Designing a minibinder for an Artemia PIN domain protein

The target was a PIN domain-containing protein from Artemia franciscana.

Target sequence: MDLLALDIVFDTNILLKHHLQGLWKLREMAERTVVKMTFLIPQIVLTELHHFSDPELEVFARKARKYIQVLENKGTGLVIETPQDAEQANSLFESKLNDDEILKCCLLMKQRGKDVVLFSDDHMLLIKARIYSLKAFQRRTLP

Starting minibinder: MSPERRRFVRRRVRLAREALEEAREAGEFPDDDGDDELSEEQVEFLLDLARQLAEQIWERYFPR

Modelled complex:
Amino acid sequence: MDLLALDIVFDTNILLKHHLQGLWKLREMAERTVVKMTFLIPQIVLTELHHFSDPELEVFARKARKYIQVLENKGTGLVIETPQDAEQANSLFESKLNDDEILKCCLLMKQRGKDVVLFSDDHMLLIKARIYSLKAFQRRTLP
Amino acid sequence: MSPERRRFVRRRVRLAREALEEAREAGEFPDDDGDDELSEEQVEFLLDLARQLAEQIWERYFPR
């Protein structure tokens, strides 16, 4: 079957700002067509969700972690990057920046033949993604 | 842009809006703190994503 299969990689702030259950609903609707969609959570994003010191951000991070656990328990549609894949991705180029670890997660999956889209509204991360020829979703500015 | 493409994308976005609104009315977006339903701003953001997905699907299956 020739489905359009997308791996959607999330930046941390998307998970903080947007209701993951709403994003999951859109995934369910996309899969009613010729689209298969997998949410991929990079290890660095999961790490960031556990380490906010700001109390307001920690509330949102806790909610995101809870929803990730619920969706992972479903056994389909959401995948957490394995530590082994994160280690392999981190060998692609040297950088300790969290943004670059997100990009490396995307690049490894693209190298493996996946159709990868980064979902972010971080301007600098999106510029970097374009440099590496990664597809990205972002909120479009309307005139 | 072809009228067929425009109709396809508009239809996918309309269906997404209807489904999100039905789910919101059914209480499918609660969270533990009880303040949770999708705001209008979040709905518009999700519909912009739905539009981008519809465009990718069209281009995959109906290339020039």

Every structure and binding effect described here was predicted by computation, not measured.

1. The first trial swapped the binder's E to R at position 18, F to E at position 45 and R to Q at position 60. It ranked about level with the baseline, the best design so far. In the second helix, F45 had packed against target I14, H18, F119 and R139, whereas E45 made a salt bridge to R139. Binder Q60 traded packing on target L4 for a hydrogen bond to K135, and position 18 had no steady contact either way. New polar contacts may have offset the lost packing. The baseline stayed.

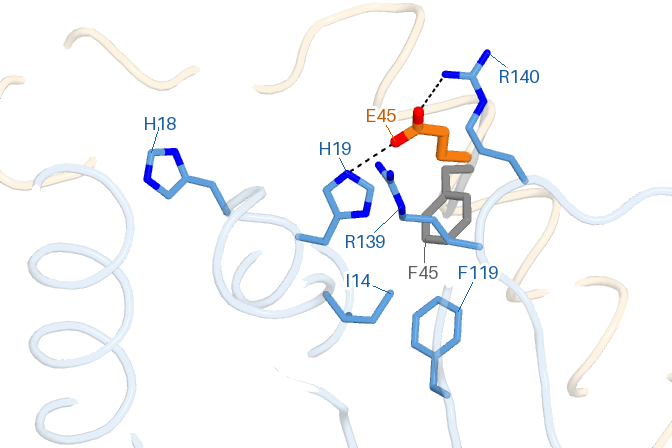
F to E at position 45 near target I14, H18, F119 and R139, with the old side chain gray, the new one orange and target residues blue. Dashes in these pictures mark polar contacts in a single prediction; the description keeps to bonds found in a majority of the models.

2. Swapping D to E at position 33, R to Y at position 60 and Y to S at position 61 brought no predicted gain or loss. The binder adopted a different pose, with its Y60 against target K135 and A136. Its small S61 only grazed target L4, giving up the backbone hydrogen bonds and packing of Y61, while E33 in the loop found no steady partner. The swaps were not kept.

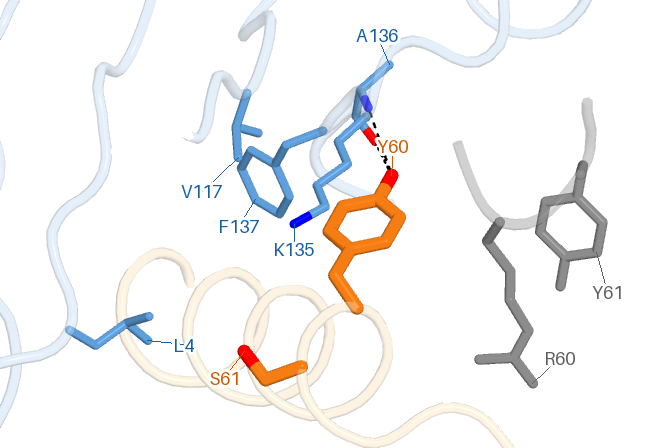
R to Y at position 60 and Y to S at position 61 near target L4, K135 and A136, with the old binder laid onto the new pose.

3. With E to D at position 41, I to K at position 57 and Y to M at position 61, the design ranked lower and was dropped. No reliable pose emerged, so only the old contacts offered clues. Binder I57 had rested on target V35, and Y61 on L4 and V34. A charged lysine may have suited this nonpolar patch poorly, though the swaps were not tested separately.

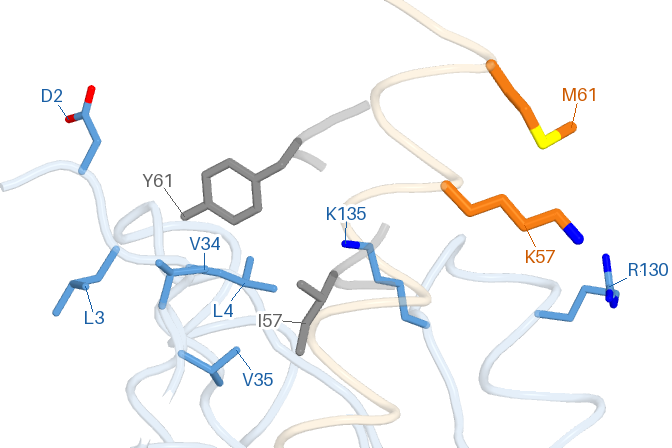
I to K at position 57 and Y to M at position 61, laid onto the earlier pose near target L4, V34 and V35.

4. This trial combined D to V at position 32, R to K at position 51 and E to Q at position 55. The result was a predicted loss, and the binder could not be placed with confidence. Its D32 had formed salt bridges with target R62 and K66, and its E55 with R140, while R51 had no steady contact. Removing those negative charges plausibly reduced attraction to the basic target residues. The baseline stood.

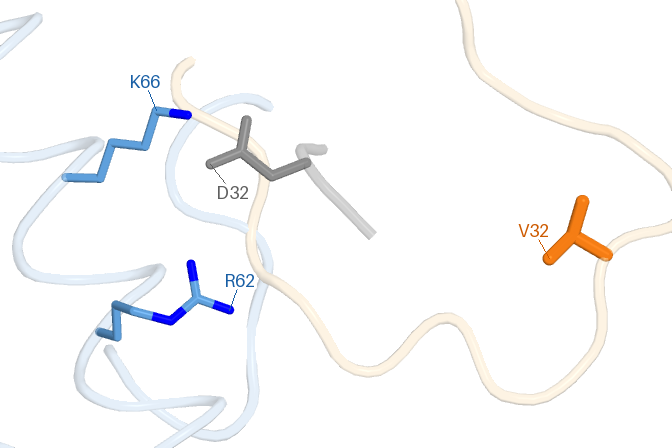
D to V at position 32, laid onto the earlier pose near target R62 and K66.

5. After D to S at position 48 and Y to H at position 61, the design was expected to be a weaker binder and was set aside. Its pose was again uncertain. Binder D48 had packed on target R140 and hydrogen-bonded to its backbone, and Y61 had bonded to the backbone of target D2 and L4. Histidine, being shorter than tyrosine, might not have spanned that site, but either swap could have contributed.

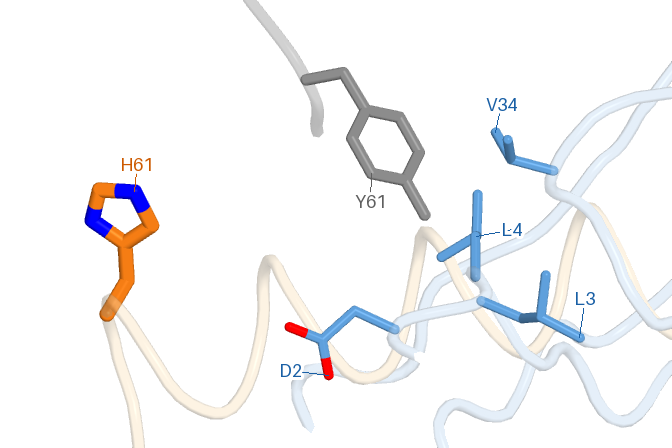
Y to H at position 61, laid onto the earlier pose near target D2, L4 and V34.

6. The swaps L to N at position 15, A to F at position 19 and Q to L at position 52 left the ranking essentially unchanged. Binder N15, like the leucine, only brushed target M29, but the larger F19 reached K25 and R32 as well as M29. Binder L52 packed against target V117, F119 and F137 without glutamine's hydrogen bond to the Q138 backbone. Meanwhile, binder L49 and L53 left F137, so packing seemed to have been redistributed rather than improved. Nothing was carried forward.

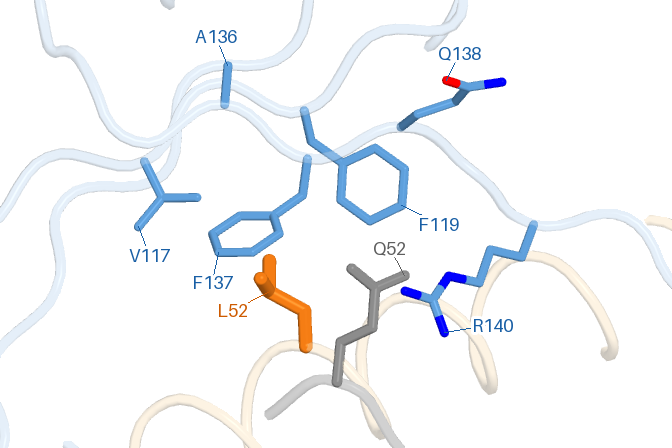
Q to L at position 52 near target V117, F119, F137 and Q138.

7. Next came R to F at position 12 and Q to E at position 42, for a large predicted gain. In the binder's first helix, R12 had hardly reached the target, whereas F12 packed on target M29 and A30, a nonpolar surface suited to an aromatic ring. In the second helix, Q42 had hydrogen-bonded to the target's K17 backbone. E42 instead packed on H18 and H19 and hydrogen-bonded to H18 and the H19 backbone, a natural role for a carboxylate. Either swap or both could explain the gain. This design became the baseline.

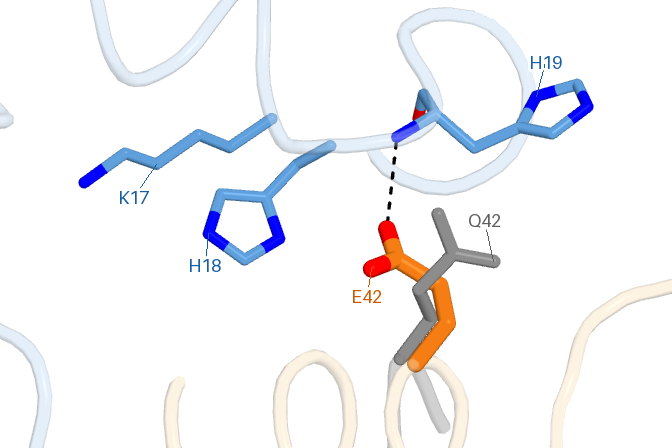
Q to E at position 42 near target K17, H18 and H19.

8. A variant with E to Q at position 28, D to Y at position 48 and I to T at position 57 ranked far lower. Binder Q28 reduced a salt bridge with target K25 to a hydrogen bond, and Y48 lost the packing on target R140. The smaller, more polar T57 still met target L4 and V35 but no longer V34. Binder E42 also lost its hydrogen bonds to the target histidines. These losses probably added up, and the variant was discarded.

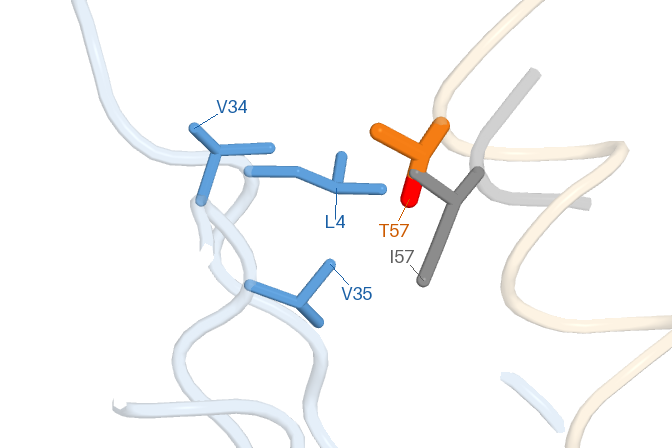
I to T at position 57 near target L4, V34 and V35.

9. The ranking barely moved with L to F at position 20 and F to Y at position 45. Binder F20 packed on target K25 and L26, which leucine had only skimmed. Binder Y45 kept a ring against target H18 and F119 but lost R139. Both larger side chains appeared to be tolerated, and the baseline was retained.

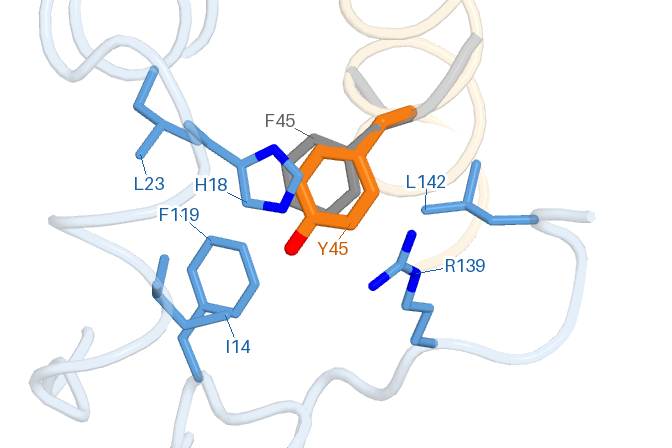
F to Y at position 45 near target H18, F119 and R139.

10. Swapping F to W at position 12 and L to D at position 46 gave a large predicted loss. Binder W12 still packed on target M29 and A30. In contrast, where L46 had covered target G22, L23 and L26, D46 met only L23, and nearby binder E42 lost its hydrogen bond to target H18. Placing a charge against leucines is usually costly, which made D46 the likelier cause, although it was not isolated. Neither swap was kept.

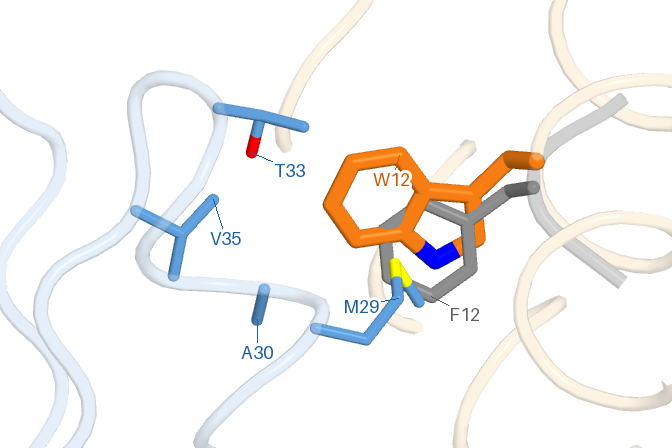
F to W at position 12 near target M29 and A30.

11. With L to Q at position 46, D to N at position 48 and Q to L at position 52, the design was expected to be a much weaker binder. Its Q46 retained target G22 and L23 but lost L26, and its N48 no longer packed on R140. Binder L52 again met target F119 and F137 as L49 and L53 left F137. Since L52 had been tolerated in trial 6, suspicion fell more on positions 46 and 48. The baseline held.

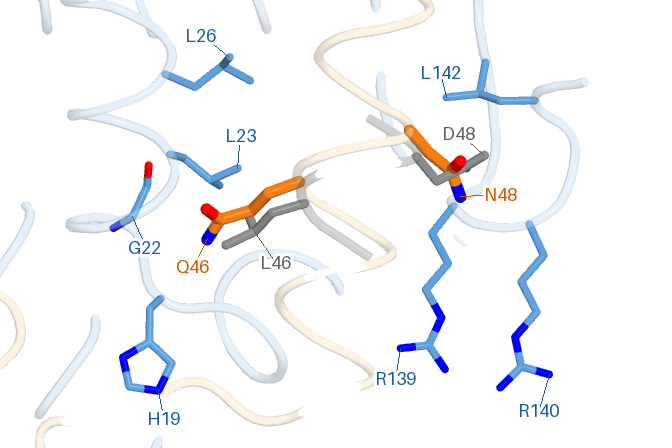
L to Q at position 46 and D to N at position 48 near target G22, L23, L26 and R140.

12. This trial made the swaps D to S at position 48, L to T at position 49 and L to I at position 53, and it ranked higher. Binder S48 made only glancing contact with target R140. The smaller T49 kept target L26 and F119 and exchanged F137 for L23, while I53 preserved the packing on M37 and F137. Binder F45 also reached target L23, and Q56 gained a hydrogen bond to K135. The helix may have seated better, though no single swap could be credited. All three entered the baseline, including S48, which had been part of a predicted loss in trial 5.

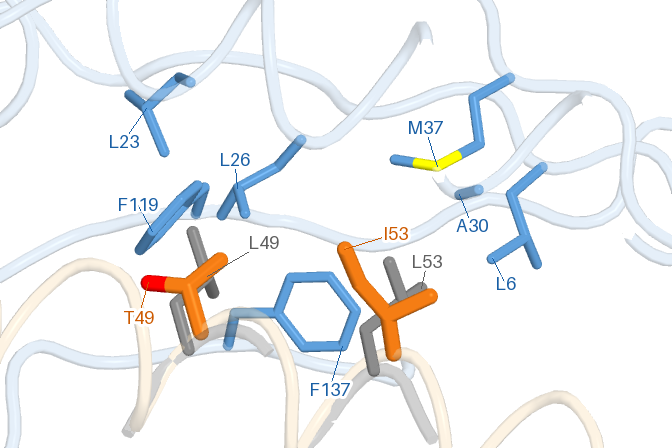
L to T at position 49 and L to I at position 53 near target L23, L26, M37, F119 and F137.

13. No appreciable change was predicted for D to H at position 32 and D to N at position 33. Neither loop position had a steady target contact before or after. The salt bridges made by D32 in the starting design were already absent from this baseline, which probably explained the tolerance. The swaps were not adopted.

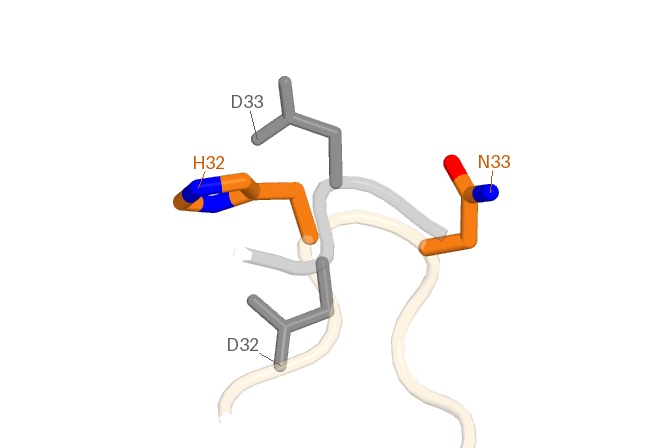
D to H at position 32 and D to N at position 33, with no target residue close enough to be drawn.

14. The pair F to V at position 12 and I to L at position 57 ranked far below the baseline and was dropped. Binder V12 lost the packing on target M29 and A30, presumably because it was too short. Binder L57 kept target V35 and added L4, but nearby R60 lost its hydrogen bond to the target's D2 backbone. The missing ring was a plausible cause, though a disturbance at the end of the second helix could also have mattered.

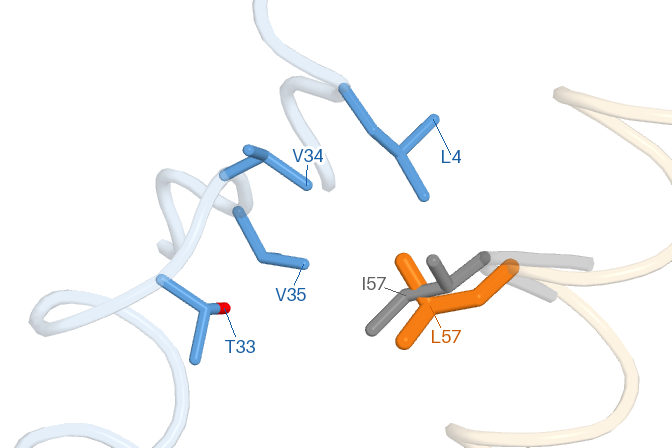
I to L at position 57 near target L4 and V35.

15. A large predicted loss followed D to H at position 32, E to D at position 37 and L to N at position 46. The two loop positions had little or no target contact before or after. Binder N46 stayed on target G22 and hydrogen-bonded to the L23 backbone, but gave up the packing on L23 and L26. Binder E42 also lost its bond to the target's H19 backbone. The new hydrogen bond apparently did not repay the lost nonpolar contact, and the baseline remained.

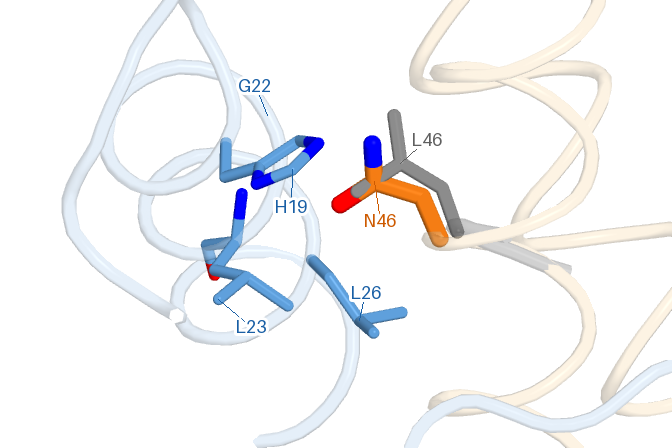
L to N at position 46 near target H19, G22, L23 and L26.

16. Pairing D to N at position 33 with L to N at position 46 produced a design expected to be a weaker binder. Its N33 just brushed target K63, and its N46 again traded leucine packing for a bond to the target's L23 backbone. Because N33 had been tolerated in trial 13, this pointed to position 46. The contacts did not clearly explain why the loss was smaller than in trial 15. This variant was also dropped.

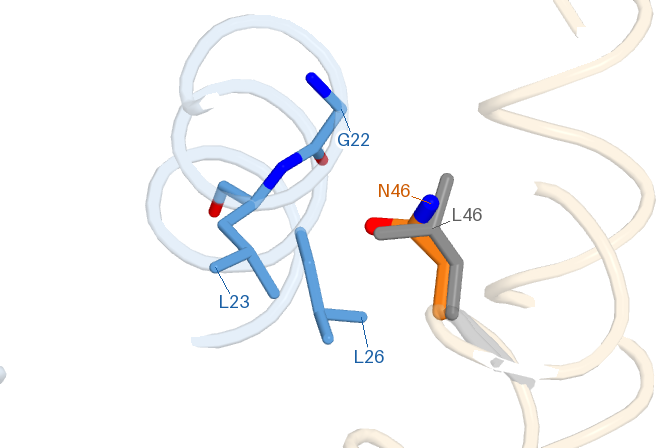
L to N at position 46 near target G22, L23 and L26.

17. With F to P at position 29, F to Q at position 45 and I to L at position 57, the design ranked lower. Binder P29 lost the ring's packing on target Q21 and G22. Binder Q45 hydrogen-bonded to target R139 in place of packing on H18, L23, F119 and R139, while L57 again added L4. The pose shifted, and binder E42 lost its hydrogen bonds to the histidines. A polar residue at position 45 had been tolerated in trial 1, so losing that ring was not necessarily the cause. The baseline was unchanged.

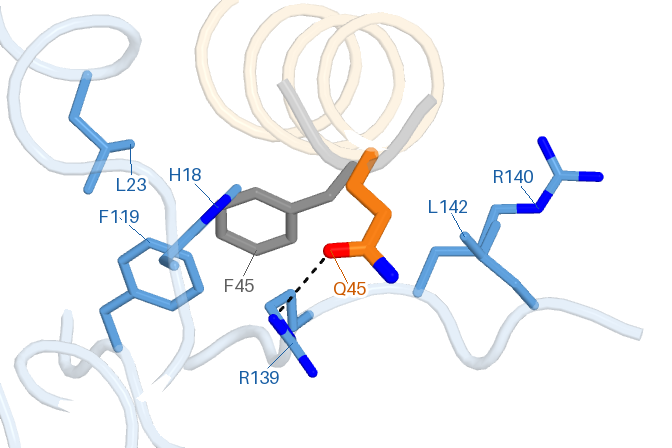
F to Q at position 45 near target H18, L23, F119 and R139.

18. Swapping A to M at position 16, D to H at position 36 and R to E at position 60 led to a large predicted loss. Binder M16 packed on target L26 and M29, but F12 lost M29 and L20 lost L26, suggesting crowding. Binder H36 only grazed target H19. Binder E60 gained a salt bridge to target K135, yet sat near the like-charged D115 and lost arginine's contacts with M1 and the D2 backbone. Crowding and repulsion may both have contributed, and the swaps were not kept.

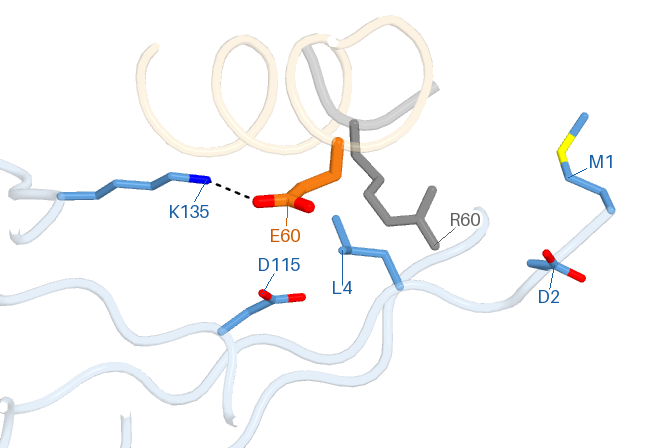
R to E at position 60 near target M1, D2, L4, D115 and K135.

The best design overall came from trial 12, carrying F12 and E42 from trial 7 along with S48, T49 and I53. It ranked far higher than the start and had a confidently predicted interface.

Final minibinder: MSPERRRFVRRFVRLAREALEEAREAGEFPDDDGDDELSEEEVEFLLSTARQIAEQIWERYFPR

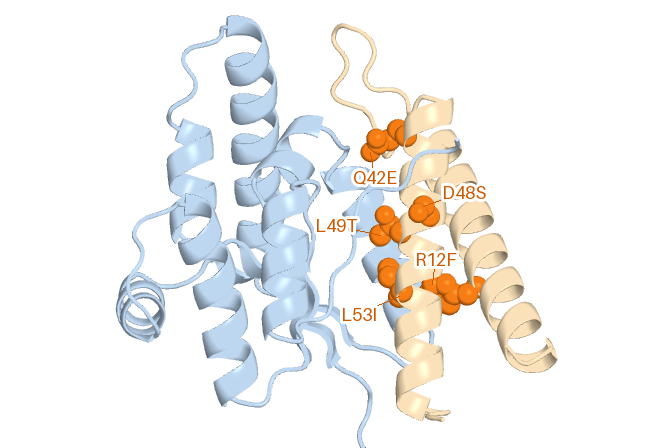
The whole final complex, with the target pale blue, the binder pale orange and side chains that differ from the start shown as orange spheres.

The predictions favored nonpolar coverage of target L23, L26, M29 and A30, with phenylalanine at binder position 12 and leucine at 46. Every variant with a polar or charged residue at 46 lost contact with target L26 and ranked lower. Along the second helix, the favored design placed F45 and the compact T49 against target F119, and I53 against M37 and F137, although position 45 tolerated some variation. Binder I57 and Y61 covered the patch formed by target L4, V34 and V35, and every variant that replaced I57 ranked lower.

Around this packing, the predictions favored glutamate at binder position 42 for target H18 and H19. The best design also retained E28 for target K25, Q52 for the Q138 backbone, Q56 for K135 and R60 for the D2 backbone, whereas loop positions 32 and 33 mattered little in that design. The changes to avoid appeared to be polar residues at 46, a small residue at 12, and possibly bulk at 16 or a negative charge at 60. Because swaps were always made in groups, these preferences remained inferences.